# Designing a minibinder for the iron-only hydrogenase system regulator

The target is the iron-only hydrogenase system regulator from Clostridia, or possibly one domain of it.

Target sequence: MNIYVMGISVEKRSEFGPKVQEILTRHGDRIIARFGIHDAENGSGLITLNVRGEEKFMEELAEELSAIPTVTVKYMSLK

Starting binder sequence: STLTEDELLEIMQKMHDAVVNPGDSESDTLMEQMAALIEGLTYEELKEFYDALAELLRKRGFKATVEMKDGSPSQDVDQ

Modelled complex:
């Protein structure tokens, strides 16, 4: 089990943000923290997560989130 | 590991730039720096880190939220 940092960018936050949060809630037992920043000027958001898991889980989570229009994801393991 | 206000703002600006500019190799380096900052923090220290960062961002006009694993939000909820 490792700890990861994941950044999630959402451009059309009002439209696609709820889907992102639904996915995150489904995996809530693995998510230590959610830190959200709201860019109201562009209607976008940035979410920073701290996630406990394995590389395969992180790959699957990133793929699921990236399937949502306007959502970009990056993550990195802690060393 | 308490960061100064200026250091926190710089890190958050770099994190924002890293996520919104996909395919930038510097963004991967910035994600590593974020991961290193939170590496080894206890749950309480991580909460304090995000609460301080959220307050700092709010002073600068951003809307920021914090949600920790057990569902105990910081009560700094903005719409």
């Amino acid at each position: 089990m490792n700890i990861y940092v994941m950044g999630i960018s959402v451009e059309k936050r009002s439209e696609f943000g709820p889907k992102v949060q639904e996915i995150l809630t489904r995996h809530g037992d693995r998510i230590i923290a959610r830190f959200g920043i709201h860019d109201a000027e562009n209607g976008s958001g940035l979410i920073t997560l701290n996630v406990r898991g394995e590389e395969k889980f992180m790959e699957e989570l990133a793929e699921e989130l990236s399937a949502i229009p306007t959502v970009t994801v990056k993550y990195m393991s802690l060393k | 590991s308490t960061l100064t206000e200026d250091e926190l703002l710089e890190i958050m600006q770099k994190m924002h730039d890293a996520v919104v500019n996909p395919g930038d190799s510097e963004s991967d380096t910035l994600m590593e720096q974020m991961a290193a900052l939170i590496e080894g923090l206890t749950y309480e220290e991580l909460k304090e880190f995000y609460d301080a960062l959220a307050e700092l961002l709010r002073k600068r006009g951003f809307k920021a939220t914090v949600e920790m694993k057990d569902g105990s939000p910081s009560q700094d909820v903005d719409q």

All structures and effects on binding described here are computational predictions, not laboratory measurements.

## A35F

What happens when A35, in the binder's second helix, becomes phenylalanine? The variant is predicted to bind more weakly than the starting design. The alanine only grazes target V5, S77 and L78, and with the ring in its place the model cannot settle on a complex. There may be too little room for so large a side chain.

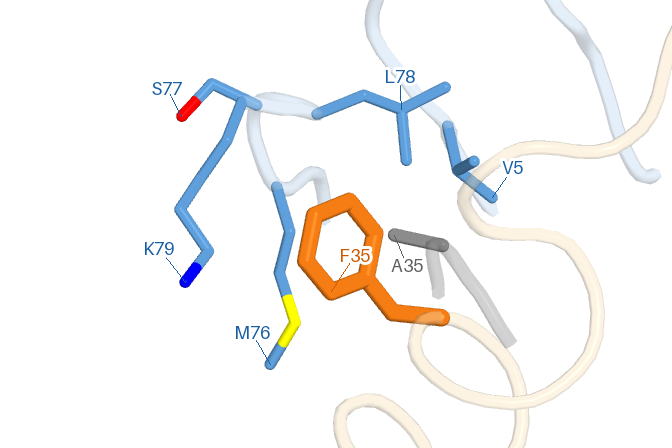
A35F beside target V5, M76 and L78, with the old side chain gray, the new one orange and the target's residues blue. Only one of the repeated predictions is pictured each time, with dashes for its possible hydrogen bonds; some don't hold up in repeat predictions, and the text doesn't count them.

## L53V/V66P

How does the binder take L53V in its third helix together with V66P in its strand? The predicted effect is negative. Both original residues rest against target F35, and the variant has no dependable placement. Valine shortens one side chain, while proline removes a backbone NH and fits poorly in most strands, so either swap could be responsible.

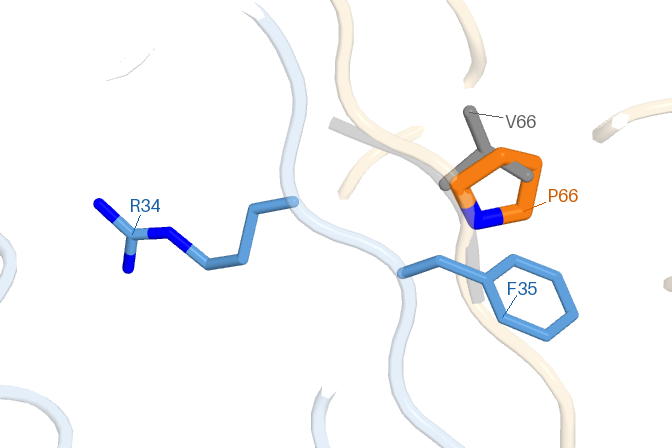
V66P with target R34 and F35.

## A64Y/K69V

What about A64Y in the strand and K69V in the loop after it? This pair makes a poorer predicted binder. A64 lies against target F35, while K69 shares a backbone hydrogen bond with target I32 and sits near the like charge of R52. Valine removes that charge, but tyrosine adds considerable bulk. With no reliable complex to inspect, their effects cannot be separated.

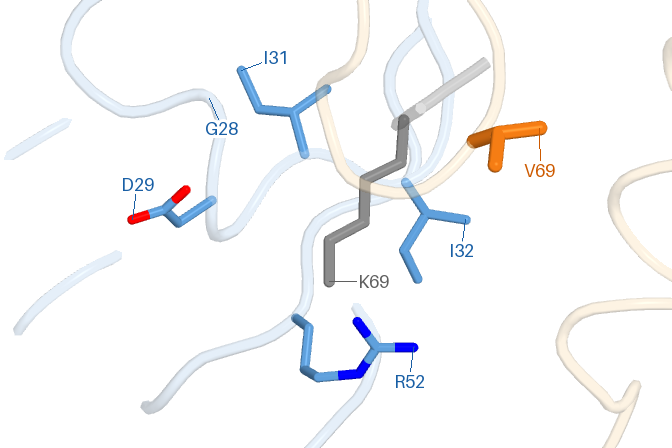
K69V near target D29, I32 and R52.

## E32D/K69I

Where does K69I lead when paired with E32D in the second helix? The swaps are expected to reduce affinity. Binder E32 leans on target M76; aspartate keeps its charge but is shorter and less suited to a helix. Isoleucine, like valine before it, replaces the flexible K69 with a branched hydrocarbon. The binding arrangement is uncertain, and so is the cause.

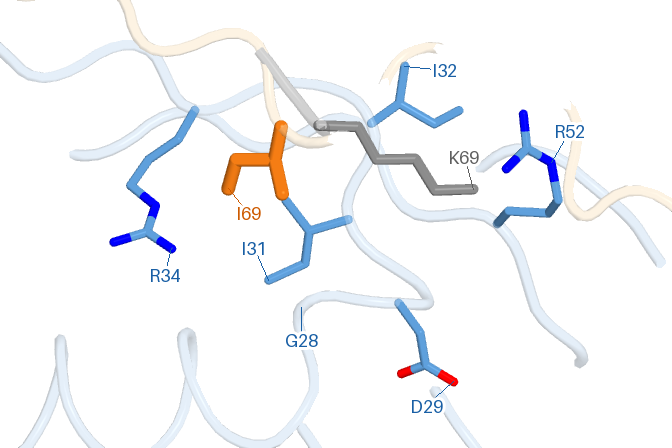
K69I near target I32, R34 and R52.

## E32D/E67L

And if E32D comes with the strand swap E67L? The design is predicted to bind more weakly, and its position on the target is unresolved. Binder E67 pairs with target R34 through the backbone, which leucine could in principle also do. E32D now appears in two poorer variants, but it is never tested alone.

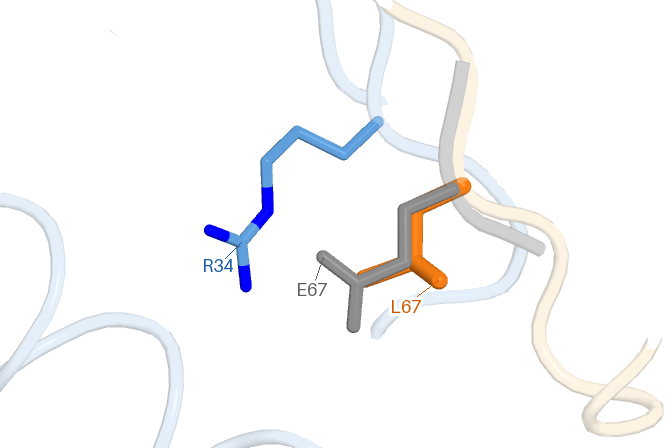
E67L beside target R34.

## M12F/Y50H

What follows from M12F in the first helix and Y50H in the third? The predicted effect is negative. Binder M12 touches target I37, while Y50 covers A33, F35, T48 and N50 and hydrogen-bonds to N50. Histidine may be too short and polar to do the same, or phenylalanine may fit badly at position 12. No trustworthy complex emerges to decide between them.

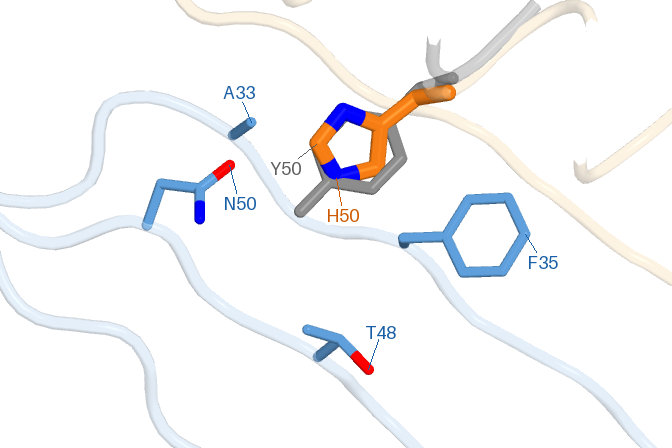
Y50H with target A33, F35, T48 and N50.

## M31L

What does leucine do in place of M31, in the second helix? The design is predicted to bind far more tightly and becomes the incumbent, the best so far, on which later rounds build. Leucine keeps methionine's contacts with target V5, K74 and Y75, though not with M76.

The first helix also rearranges its contacts. Binder M15 gains target F35 and L46, M12 leaves I37, and V19 trades G7 and S9 for I37. A compact, less flexible side chain at position 31 may seat the whole binder better against the target's strands.

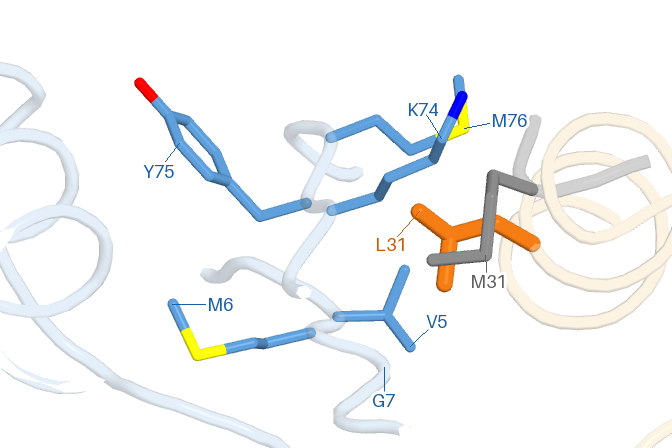
M31L among target V5, K74, Y75 and M76.

## K63G

What happens if the strand's K63 becomes glycine? Predicted binding is about the same, and the incumbent stays. Glycine loses the lysine's packing against target H38 but keeps the backbone hydrogen bond to it, while binder M15 picks up I37. The backbone seems to matter more than the side chain here.

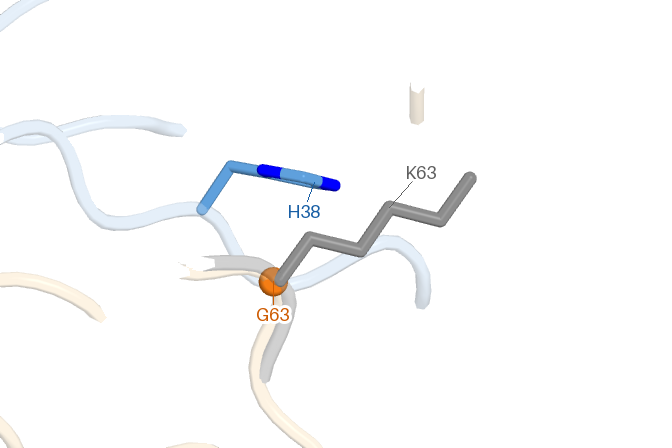
K63G beside target H38.

## Y43R

How does arginine fare at position 43, in the third helix? It is expected to reduce affinity sharply, and the model finds no convincing complex. The tyrosine only brushes target I32, which hardly explains so large an effect. The ring may support the binder's own fold, or the new positive charge may be unwelcome near target R52.

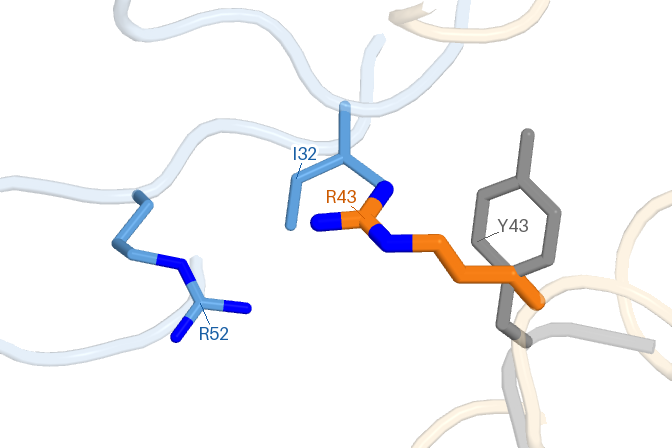
Y43R near target I32 and R52.

## L31A

What if the incumbent's L31 becomes alanine? The variant is a poorer predicted binder. Where leucine nestles against target V5, K74 and Y75, alanine only skims V5, K74 and M76. Binder A35 and I38 gain contact with V5, but apparently cannot make up for the missing hydrophobic volume.

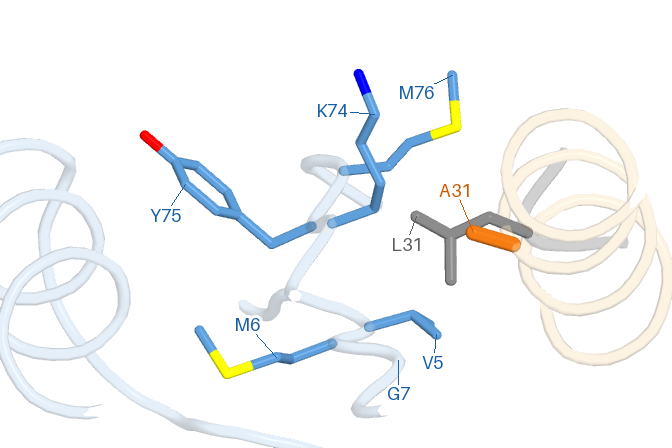
L31A among target V5, K74, Y75 and M76.

## Y43F/M68Y

What comes of combining Y43F with M68Y in the strand? The predicted effect is strongly negative, and the complex is poorly defined. Position 43 loses just its hydroxyl, while M68, which lies against target A33, becomes a broad ring. Both variants that replace Y43 do badly, hinting that tyrosine itself matters, although crowding at position 68 could also explain this round.

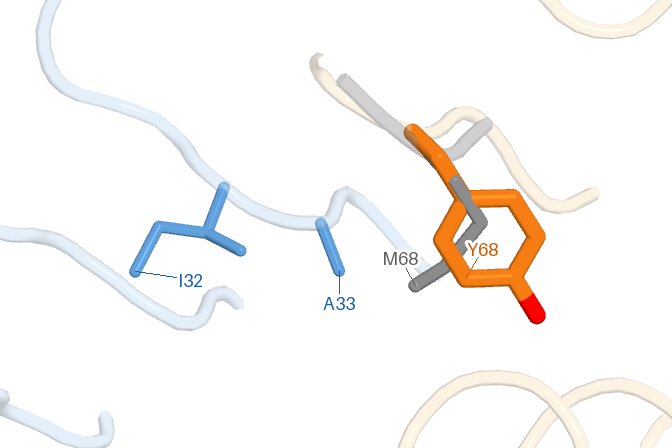
M68Y with target I32 and A33.

## L30Y

How does tyrosine do in place of L30, in the second helix? The swap is expected to enhance affinity, and it joins M31L in the incumbent. Leucine scarcely reaches target L46, whereas tyrosine presses against it and hydrogen-bonds to T48. A ring with a polar tip seems well matched to this mixed surface. Elsewhere, binder M15 gains target I37 and I38 gains V5, while V19 loses a backbone hydrogen bond to S44.

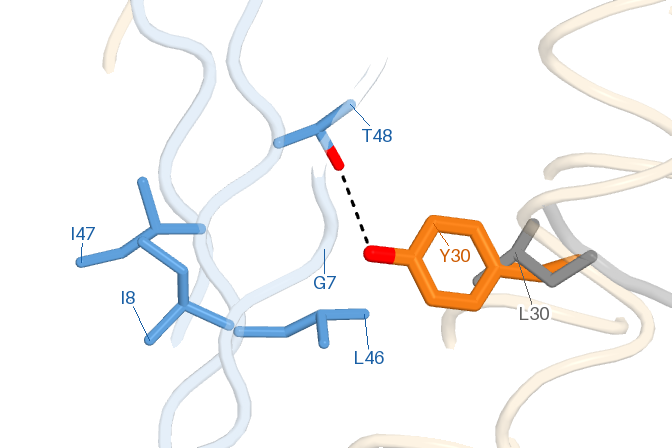
L30Y with target L46 and T48.

## E39A

What is the effect of alanine at E39, in the loop after the second helix? Predicted affinity is essentially unchanged, so the swap is not kept. Although E39 touches target L78 and K79 in the starting design, it has no lasting contact in the incumbent, and neither does alanine.

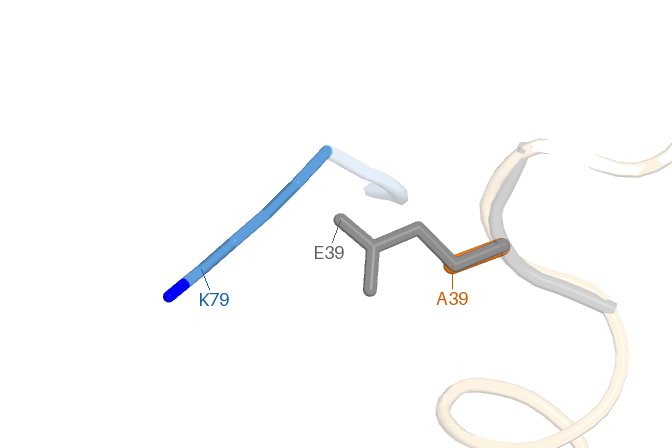
E39A near target K79.

## D28G/L31M

What happens when D28G accompanies a return to methionine at position 31? The design is predicted to bind far more weakly. Glycine gives up the salt bridge from binder D28 to target K74 and may loosen the second helix. Methionine still touches V5, M6, Y75 and M76, but misses K74. The earlier advantage of leucine suggests that the reversal contributes, though the share of each swap is unknown.

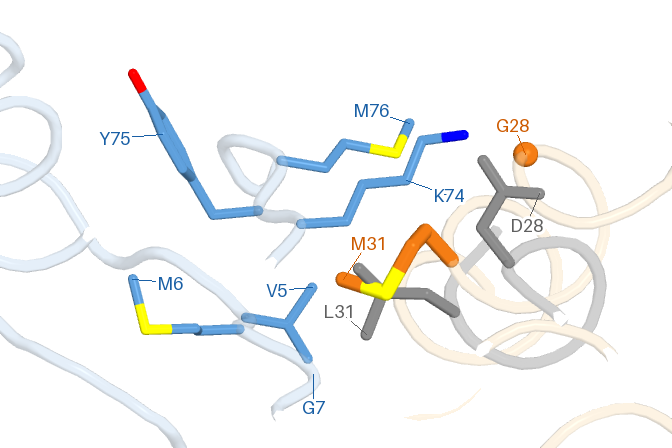
L31M and D28G with target V5, K74, Y75 and M76.

## L46Q

How does glutamine compare with the binder's L46, in the third helix? It makes a poorer predicted binder. Leucine's packing against target N50 gives way to a hydrogen bond with the same residue. Binder Y30 also gains packing with target T48, and K69 loses it with D29. The new bond probably does not repay the cost of taking a polar amide out of water and losing a hydrophobic contact.

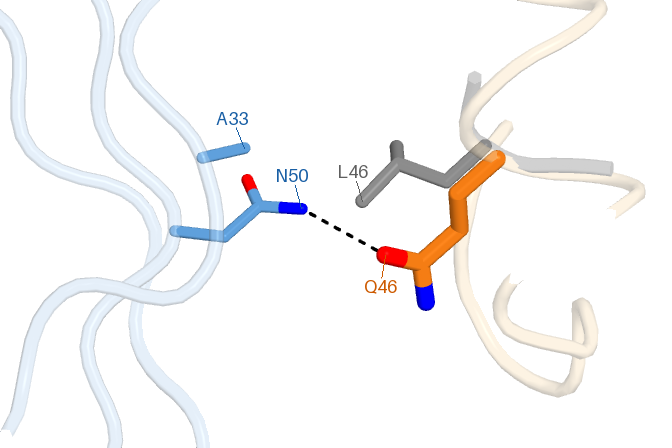
L46Q with target A33 and N50.

## V19L/K69E

What do V19L in the first helix and K69E in the loop do together? The predicted effect is neutral, and the incumbent stands. Leucine keeps target I37 and S44, exchanges L46 for H38 and G45, and forms a backbone hydrogen bond to S44. Glutamate retains the backbone bond to I32 and makes a salt bridge with R52, but loses the lysine's contacts with D29. These gains and losses may simply cancel.

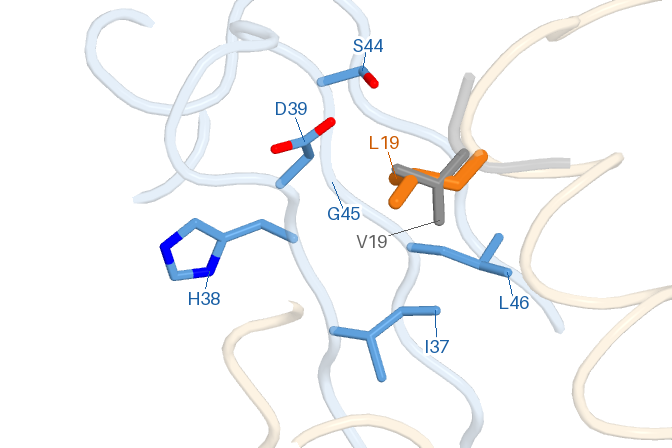
V19L among target I37, H38, S44, G45 and L46.

## V20K/V77L

What results from V20K in the first helix and V77L near the binder's C terminus? The pair is predicted to bind more tightly, and both swaps enter the incumbent. V20 only grazes target N42, whereas lysine forms salt bridges with D39 and E41 and a backbone hydrogen bond to N42. V77 has no consistent partner, while the longer leucine reaches target I3 and I32.

Binder V19 also regains its backbone bond to S44 and touches G45, as K63 loses its packing with H38. Both swaps look chemically well matched, but neither can be credited alone.

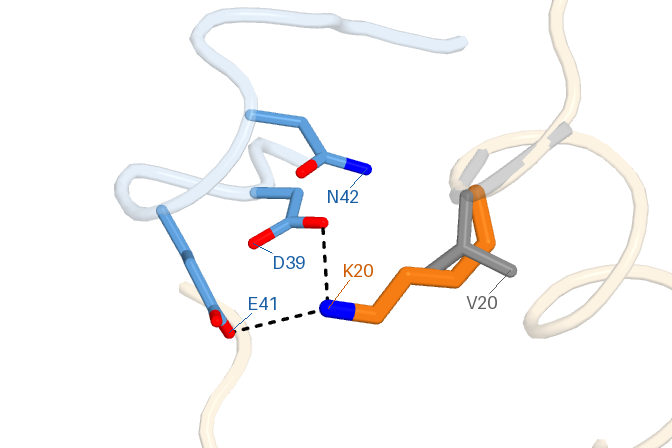
V20K with target D39, E41 and N42.

## What this target wants from a binder

The best design carries V20K/L30Y/M31L/V77L. It is predicted to bind far more tightly than the starting design, with a confidently modelled interface.

Final binder sequence: STLTEDELLEIMQKMHDAVKNPGDSESDTYLEQMAALIEGLTYEELKEFYDALAELLRKRGFKATVEMKDGSPSQDLDQ

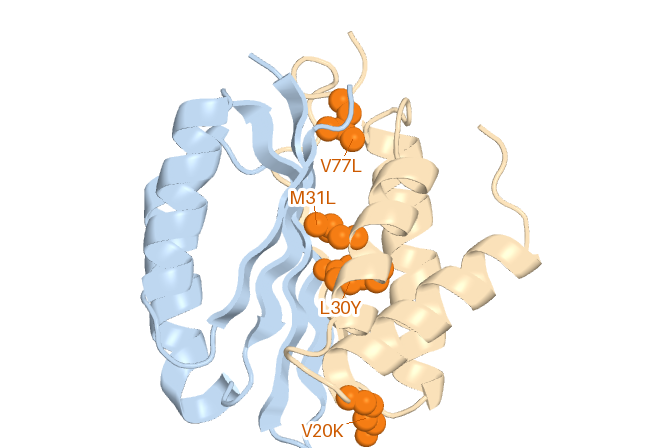
The final complex, with the target pale blue, the binder pale orange and the side chains that differ from the start as orange spheres.

The predictions favor hydrophobic cover over the target's strands. Binder M15, Y50, L53, A54, L57 and V66 gather around target F35, with V19 against I37 and L46. Leucine at binder position 31, facing target V5, K74 and Y75, does better than methionine or alanine. Tyrosine suits position 30, where it can both touch target L46 and bond to T48, and leucine is preferred to glutamine at position 46.

Along the edge, binder residues 63, 65, 67 and 69 pair through their backbones with target H38, G36, R34 and I32. At the margins, the predictions favor lysine at position 20 beside acidic D39 and E41, together with leucine at position 77 against I3 and I32. The side chains at binder positions 39 and 63 appear dispensable.

The predictions argue against a bulky ring at binder position 35 and arginine in place of Y43. Proline in the strand, large rings at positions 64 and 68, and replacements for D28, E32 or Y50 also call for caution, although these appear only in combination with other swaps.